An arginine on an exposed strand is the landmark of this site on the single-stranded DNA-binding protein from a Chloroflexota bacterium. Our 92-residue minibinder lays its first strand alongside that one and sets its second helix against the neighbouring surface, which includes target helices.

The target: MKRHNRVILDGLIQSVRTEVRRVGGEAVPAVHFQIATDAVEKGGVHPAVAYGRLAAEIVIFGEAAAEHNVPVEVTLDGWLRTVWREEAPASTVVAERVVFHLPSEVRAAAVARLSALLNGEGGSHATG

The starting binder: RIEEKKAELKRLVEEAGNISSIAELFWLTFRLFSSLPSEEDDDDDHEFDDDDDATITIVFNPQSNSYSITYKSKDEDDEFSEIVRFFLSLIQ

Modelled complex:
């Protein structure tokens, strides 16, 4: 039987770290971040990761928000994955979808940059 | 073959121009890793399973207004790593 593994979190993205990994000969763009949903003493800071196009979105929207000095408020839809890095397992949220709650001028700037980035990748520059 | 990839890398970096944001650098790095040669082509028993991870990490340093780029690879003596180091020399 199928088991459900879904989380929906409202919070602030922080501590963004980008990487590009090579796994089995494939390039994997990733962004690691934290989503702060509550005070730290209530365990309200959660490690998360996003891949692919969503990773690009988080980076671009994060940059636009920082340039305008506004927090990166989001609703994140994803699932919980165990990370085996130390003796104790820890959970990381794998983001599948993110909605950015940013002022309209910040959102417009981010959308324009994302379009330029993806069109450049998918346009004549990307044929290789 | 490796020299053909280096020439292509040089053109890609030149097309990007001056990299001014972490998003541009991040996506350029992704395009680059996607275009790099794979050693699992044909008779290569070099193994490209999950143990052959290579990673470029990009962190923006707001104090210096600059990017910190770190490359880590399981096998730093292969052609892949040579091409990556060449790429890093172009953007630094």
């Amino acid at each position: 039987m199928k088991r459900h593994n879904r989380v929906i979190l409202d919070g602030l993205i922080q501590s963004v770290r980008t990487e590009v990994r090579r796994v089995g000969g494939e390039a994997v763009p990733a962004v690691h971040f934290q989503i702060a949903t509550d005070a730290v003493e209530k365990g309200g800071v959660h490690p998360a990761v996003a891949y692919g196009r969503l990773a690009a979105e988080i980076v671009i929207f994060g940059e636009a928000a920082a340039e305008h000095n506004v927090p990166v408020e989001v609703t994140l839809d994803g699932w919980l994955r165990t990370v085996w890095r130390e003796e104790a397992p820890a959970s990381t949220v794998v983001a599948e979808r993110v909605v950015f709650h940013l002022p309209s001028e910040v959102r417009a700037a981010a959308v324009a940059r994302l379009s330029a980035l993806l069109n450049g990748e998918g346009g004549s520059h990307a044929t290789g | 073959r490796i020299e053909e990839k280096k020439a292509e890398l040089k053109r890609l970096v030149e097309e990007a121009g001056n990299i001014s944001s972490i998003a541009e650098l991040f996506w350029l790095t992704f395009r680059l890793f996607s275009s790099l040669p794979s050693e699992e082509d044909d008779d290569d028993d070099h193994e490209f399973d999950d143990d052959d991870d290579a990673t470029i990490t990009i962190v923006f340093n707001p104090q210096s207004n600059s990017y910190s780029i770190t490359y880590k690879s399981k096998d730093e003596d292969d052609e892949f790593s040579e091409i990556v180091r060449f790429f890093l020399s172009l953007i630094q």

Every structure here is modelled, and every verdict on binding is a prediction drawn from the modelled interface, not a measurement. All mutations are in the binder, and each mutant is compared with the parent, meaning the best design so far.

We start with Ala23 to Gly in the second helix, where alanine rests on target Ile60 and hydrogen bonds through its backbone to target Glu63. With this mutation, the parent is predicted to be outperformed. Glycine keeps the bond and gives up Ile60, while binder Trp27 reaches target Pro29. Losing the methyl group may let the helix settle differently. Gly23 is kept.

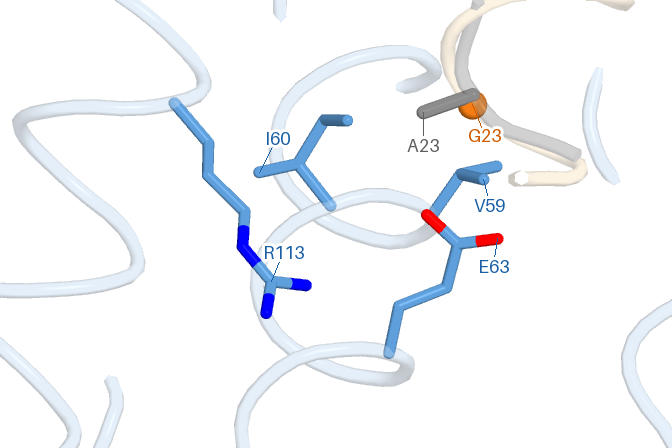
Ala23 to Gly near target Val59, Ile60, Glu63 and Arg113, with the old side chain gray, the new one orange and the target blue. The close-ups each come from a single predicted structure, whose polar contacts are dashed; only those that persist from model to model count as bonds in the text.

Ser34 to Phe changes a helix residue that only grazes target Ala27. It appears detrimental to predicted binding. The ring makes no more of Ala27 than serine does, and binder Trp27 loses target Pro29, so the bulk may disturb the helix without adding useful contact.

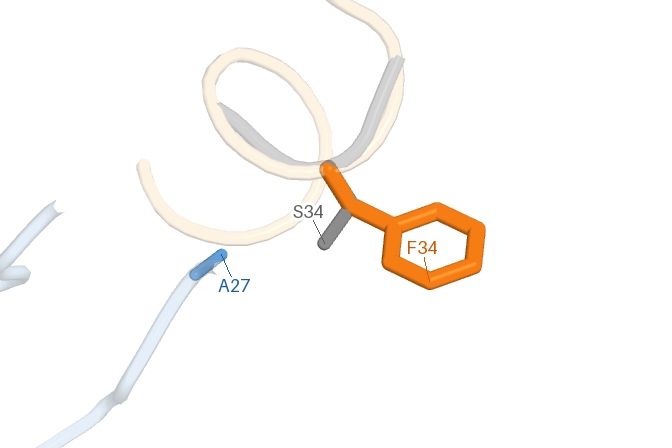
Ser34 to Phe beside target Ala27.

Ser38 to Leu is in a loop that brushes target Arg22 and Gly25. This mutant is predicted to perform on a par with the parent. Leucine just skims Arg22, suggesting there is little here for a hydrophobic group to bury against. Serine stays.

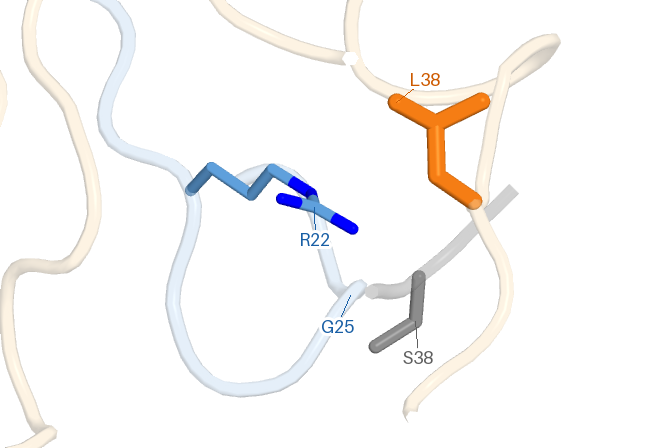
Ser38 to Leu with target Arg22 and Gly25.

Ile22 to Leu alters a helix residue whose contribution is a backbone hydrogen bond to target Glu63. Modelled affinity will probably increase. Leucine retains that bond and also nestles against target Thr18 and Val59. Branching one carbon farther from the backbone seems to put its methyl groups within reach of them. Leu22 joins the parent.

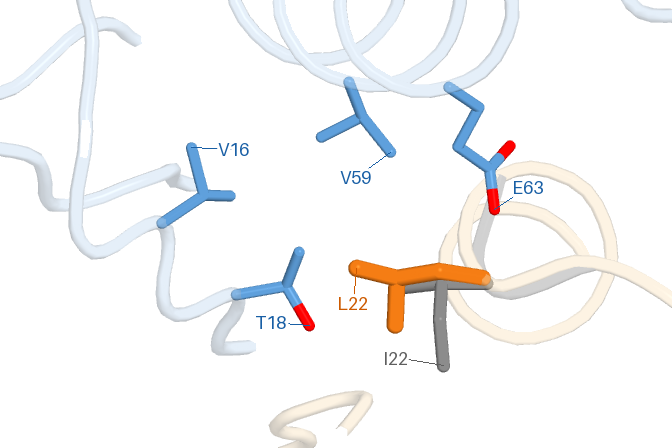
Ile22 to Leu among target Val16, Thr18, Val59 and Glu63.

Leu22 to Phe puts a ring into that same space by target Thr18 and Val59. Here the parent is expected to remain the better binder. Phenylalanine keeps those contacts and also leans on target Glu63. A rigid ring may fit less comfortably beside that carboxylate; touching more residues need not mean fitting better.

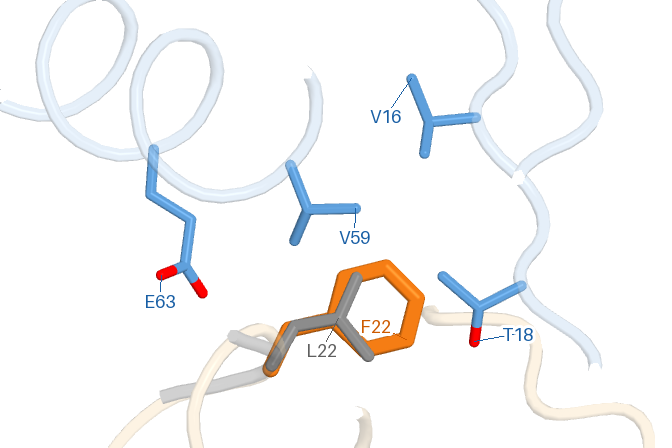
Leu22 to Phe among target Val16, Thr18, Val59 and Glu63.

The next mutant combines Asp49 to Thr, Ala54 to Tyr, Thr55 to Val and Ile56 to Val. Asp49 grazes target Val23 from a loop. In the strand, Ala54 and Ile56 pair backbones with target Arg22 and Val20, while Thr55 lies against target Glu19 and Arg21. The set appears beneficial to predicted binding. Thr49 lets go, the mutated strand positions hold their contacts, and binder Phe33 gains a backbone bond to target Arg22. The salt bridge to target Arg21 passes from binder Asp52 to Asp53. The strand may sit better, but no single mutation can take the credit. All four carry forward.

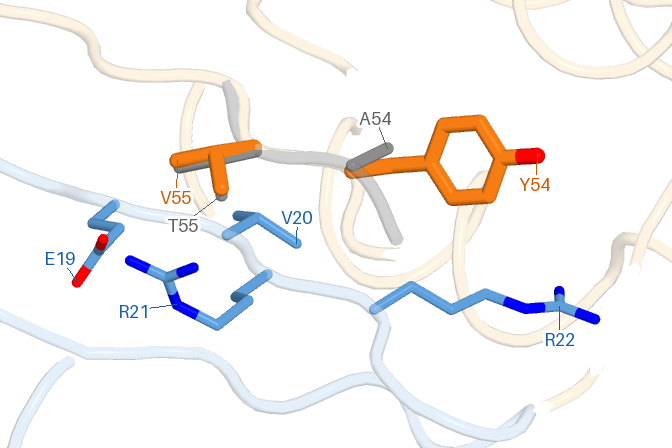
Thr55 to Val and Ala54 to Tyr along target Glu19, Val20, Arg21 and Arg22.

Phe80 to Trp enlarges a ring in the third helix that rests against target Arg22. The Trp form is predicted to perform worse than the parent. It makes no lasting contact with the target, and binder Leu36 meets Arg22 instead. An aromatic face suits arginine, but the larger indole apparently cannot take up the same position.

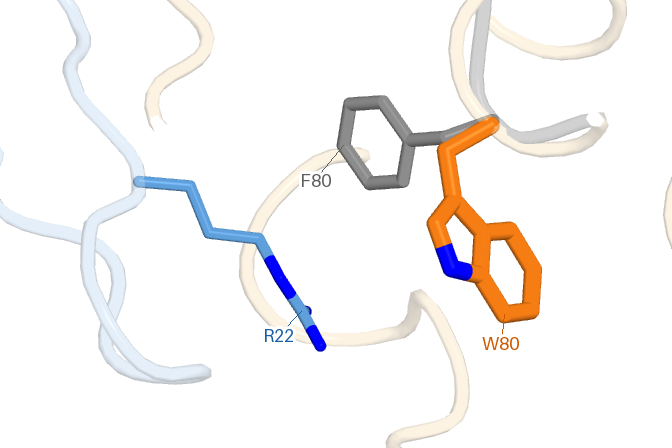
Phe80 to Trp near target Arg22.

Phe26 to Met changes a helix residue surrounded by target Thr18, Val20, Pro29, Ala30, Ala55 and Val59. Computed affinity will probably decrease. Methionine picks up target Ala56 but loses Val20, Ala30 and Ala55. A thin, flexible chain likely fills this broad, mostly nonpolar hollow less well than a flat ring.

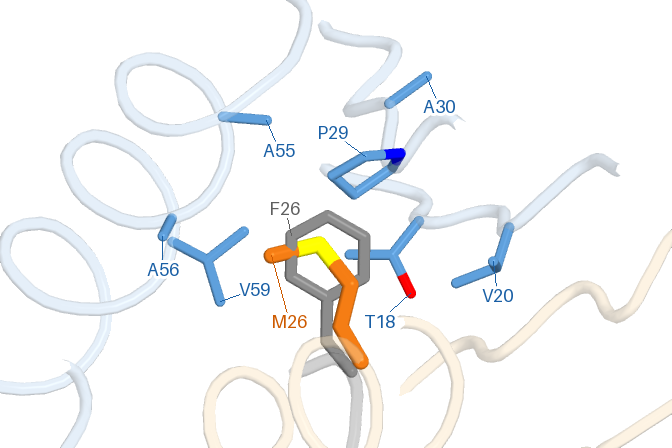
Phe26 to Met amid target Thr18, Val20, Pro29, Ala30, Ala55, Ala56 and Val59.

Arg31 to Tyr replaces a helix residue that lies along target Glu121 and forms a salt bridge with it. The prediction leaves the parent as the better binder. Tyrosine makes only glancing contact with Glu121. Arginine's flexible reach and positive charge may both suit this acidic edge better.

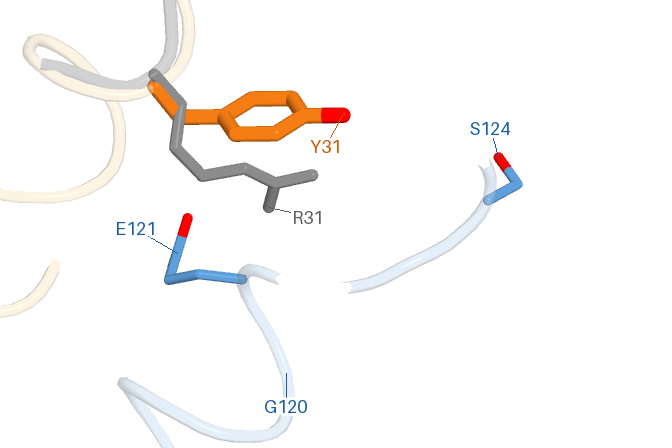
Arg31 to Tyr near target Gly120, Glu121 and Ser124.

Leu36 to Ser is at a loop position whose backbone hydrogen bonds to target Arg22. It appears inconsequential for predicted binding, so leucine stays. The bonds from binder positions 36 and 37 to Arg22 disappear, as does binder Arg31's salt bridge. That cautions against blaming the bridge alone for the Tyr31 result.

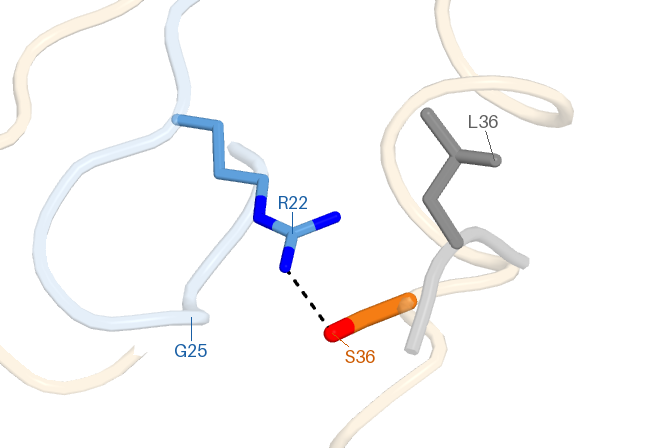
Leu36 to Ser with target Arg22 and Gly25.

Now take Glu24 to Arg, Phe26 to Tyr, Phe33 to Tyr and Tyr54 to Lys together. Glu24 brushes target Leu117, Phe26 fills the hollow, Phe33 covers target Val20, Arg21 and Arg22, and Tyr54 pairs with the Arg22 backbone. This mutant is predicted to perform far worse than the parent. Tyr26 adds a bond to the backbone of target Ala30, but Arg24 loses touch, and positions 33 and 54 lose their bonds to Arg22. Burying a hydroxyl or placing lysine beside arginines could each be costly; the effects cannot be separated.

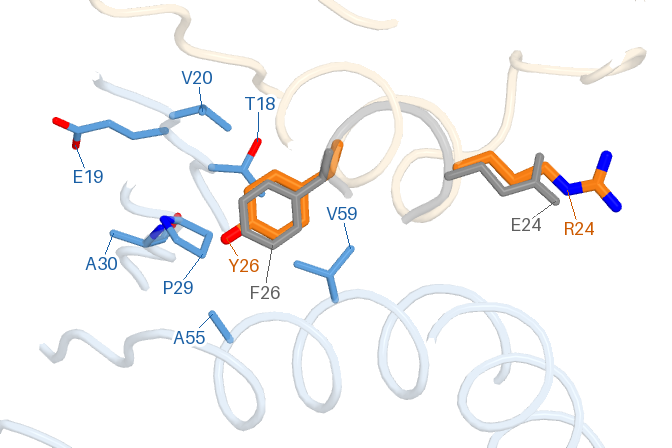
Phe26 to Tyr and Glu24 to Arg, with target Thr18, Val20, Pro29, Ala30, Ala55 and Val59.

Another combination is Arg31 to Glu, Asp53 to Ser, Val56 to Pro and Phe80 to Met. The old residues engage target Glu121, Arg21, Val20 and Arg22, respectively. Predicted affinity will probably fall sharply. The model finds no trustworthy placement for this mutant, so its contacts cannot be read. On chemistry alone, proline lacks the amide hydrogen used in strand pairing, and Glu31 would face a like charge.

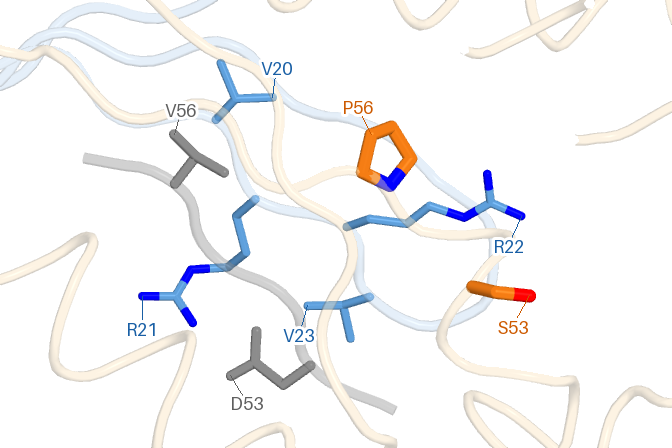
Asp53 to Ser and Val56 to Pro, laid onto the parent's pose beside target Val20, Arg21, Arg22 and Val23.

Trp27 to Ile, Phe30 to Leu, Arg31 to Tyr and Phe80 to Tyr also come as a group. Trp27 spans target Pro29, Gly52, Ala56, Leu117 and Leu118, and Phe30 covers target Val20, Ala27 and Pro29. Arg31 and Phe80 meet target Glu121 and Arg22. The parent is expected to be the better binder by a wide margin. Ile27 retains only Leu117, Leu30 loses Val20, Tyr31 cannot form the salt bridge, and Tyr80 disengages. Shrinking the helix aromatics plausibly leaves gaps, though Tyr31 is already unfavorable alone.

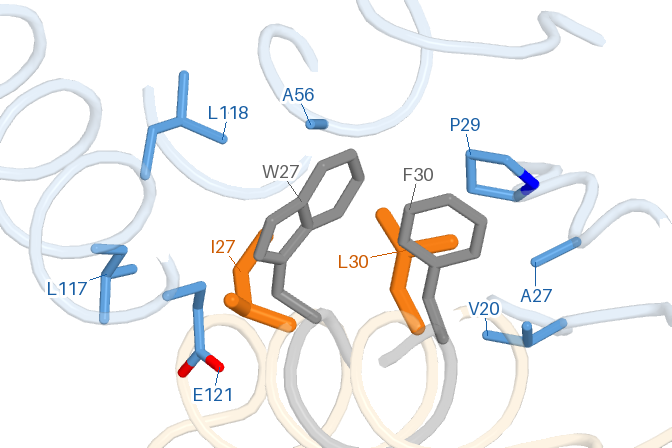
Trp27 to Ile and Phe30 to Leu, with target Val20, Ala27, Pro29, Ala56, Leu117, Leu118 and Glu121.

Val55 to Trp changes the strand residue lying against target Glu19 and Arg21. It appears to harm modelled binding. Tryptophan touches the same pair, binder Phe33 loses target Arg21, and binder Asp52 gains bonds to the backbone of target Gly24 and Gly25. These shifts do not clearly explain the result, though valine's β-branched shape generally suits strands.

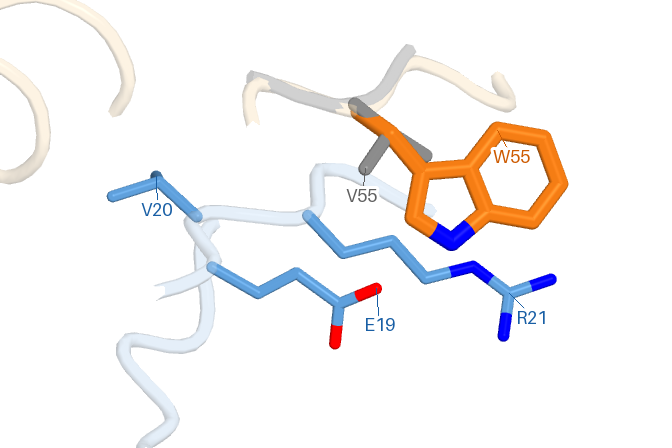
Val55 to Trp beside target Glu19, Val20 and Arg21.

Leu36 to Met returns to the loop residue whose backbone bonds to target Arg22. The Met form is predicted to perform about as well as the parent, which stays. Methionine only brushes Arg22, and binder Arg31's salt bridge again drops out. With serine also tolerated, this side chain seems to matter little.

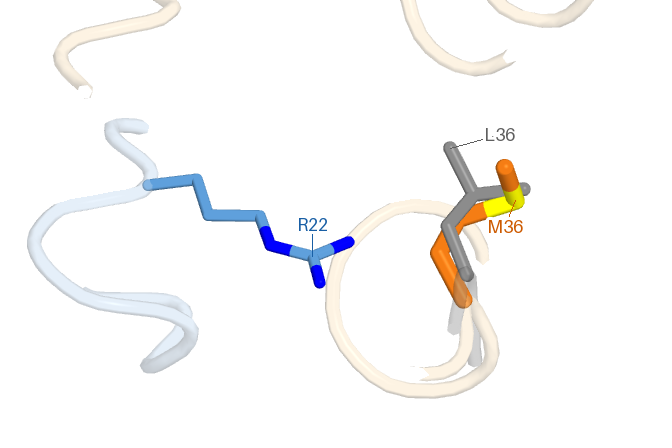
Leu36 to Met beside target Arg22.

Next come Gly23 to Arg, Phe26 to Trp, Val56 to Leu and Phe80 to His. In the parent, Gly23 bonds to target Glu63, Phe26 occupies the hollow, Val56 pairs with target Val20, and Phe80 meets target Arg22. Computed affinity will probably drop steeply. No reliable bound arrangement emerges. Crowding at positions 23 and 26 is a reasonable guess, but none of these mutations is tested alone.

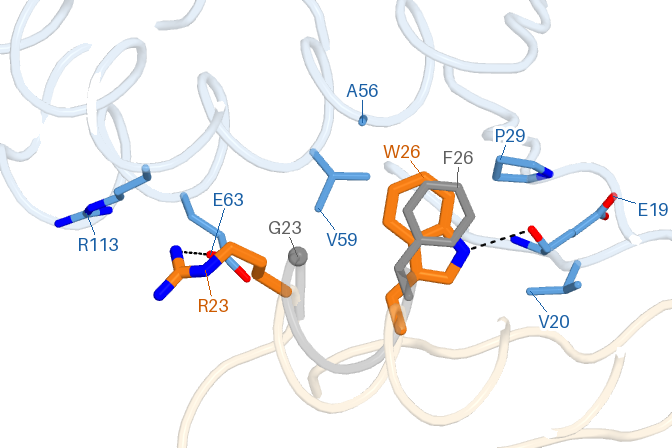
Phe26 to Trp and Gly23 to Arg, with target Val20, Pro29, Ala56, Val59, Glu63 and Arg113.

Val55 to Thr restores the starting residue beside target Glu19 and Arg21. The parent is predicted to be matched, and keeps its valine. Threonine holds Glu19 but loses Arg21, and binder Asp52 shifts much as it does with tryptophan. A compact β-branched residue seems sufficient, so Val55 probably does not account for the earlier group's gain.

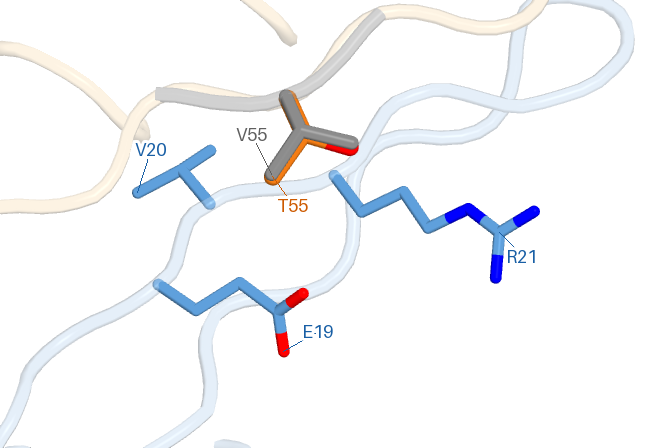
Val55 to Thr beside target Glu19, Val20 and Arg21.

Consider Phe30 to Tyr, Ser34 to Lys, Tyr54 to Ala and Tyr67 to Phe. Phe30 covers target Val20, Ala27 and Pro29, Ser34 grazes Ala27, Tyr54 pairs with target Arg22, and Tyr67, in the second strand, has no persistent target contact. Together they appear to benefit predicted binding. The mutated positions keep essentially the same contacts. Elsewhere, binder Ser21 bonds to target Glu63 and binder Arg31 to the backbone of target Leu117, while binder Phe33 and Leu36 lose bonds to Arg22. A subtle reseating of the helix is possible, but the cause is unresolved. All four are kept.

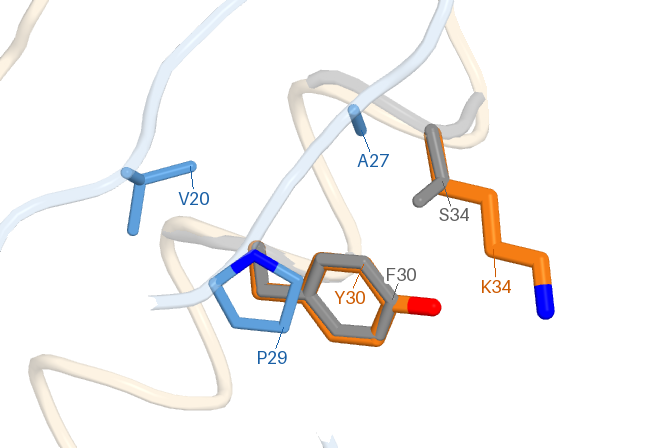
Phe30 to Tyr and Ser34 to Lys near target Val20, Ala27 and Pro29.

Ser21 to Arg, Leu22 to His, Glu24 to Leu and Asp50 to Trp make up another mutant. Ser21 bonds to target Glu63, Leu22 sits against target Thr18 and Val59, and Glu24 and Asp50 graze target Leu117 and Val23, respectively. It is predicted to perform worse than the parent. Binder Arg21 forms a salt bridge with target Glu67 but approaches the like-charged target Arg113. His22 bonds to Thr18 and leans on Glu63, as Phe22 does; Leu24 gains nothing and Trp50 disengages. Repulsion or an awkward ring may outweigh the new bonds.

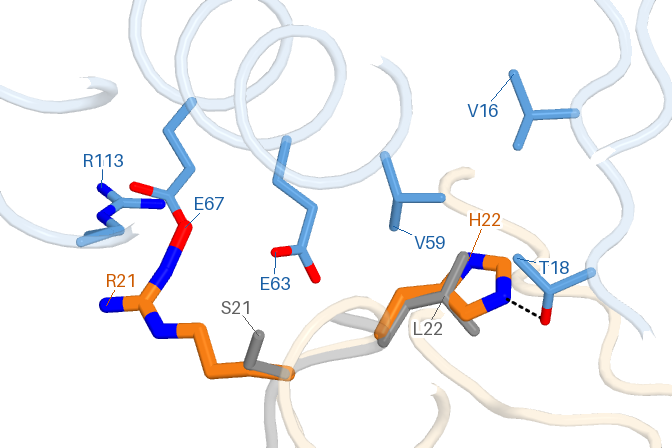
Leu22 to His and Ser21 to Arg, with target Val16, Thr18, Val59, Glu63, Glu67 and Arg113.

The best design overall is therefore the parent that acquired Tyr30, Lys34, Ala54 and Phe67. It also carries Leu22, Gly23, Thr49, Val55 and Val56. Its interface is modelled with confidence, and it is predicted to bind far better than the starting design.

Its sequence: RIEEKKAELKRLVEEAGNISSLGELFWLTYRLFKSLPSEEDDDDDHEFTDDDDAVVTIVFNPQSNSFSITYKSKDEDDEFSEIVRFFLSLIQ

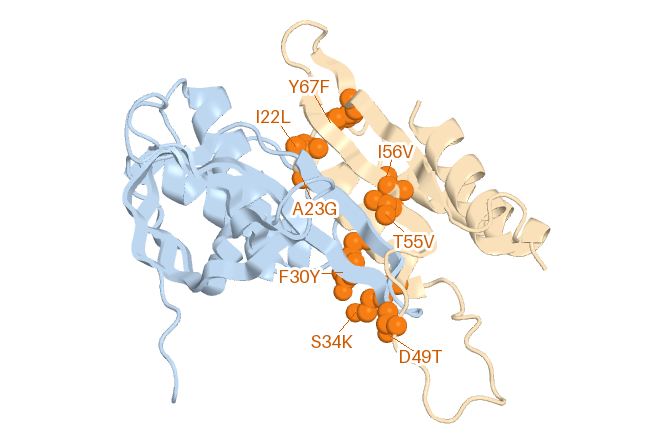
The final complex, with the target pale blue, the binder pale orange and side chains that differ from the start as orange spheres.

For this target, the predictions favor a strand and a helix working together. Binder positions 54, 56 and 58 pair through their backbones with target Arg22, Val20 and Thr18. Position 55 does best with valine or threonine, and a nearby aspartate complements target Arg21.

On the binder helix, they favor Leu22 against target Thr18 and Val59, and Gly23 beside target Glu63. Phe26 fills the nonpolar hollow, Trp27 reaches target Leu117 and Leu118, and aromatics at 30 and 33 cover target Val20. Arg31 suits the edge around target Leu117 and Glu121, and binder Phe80 suits target Arg22. Binder loop positions 36 and 38 look permissive.

The predictions discourage phenylalanine at binder positions 22 or 34, methionine at 26, tyrosine at 31, and tryptophan at 55 or 80. On weaker evidence from combined mutations, they also argue against proline in the pairing strand, shrinking the helix aromatics, and positive charges close to the target's arginines.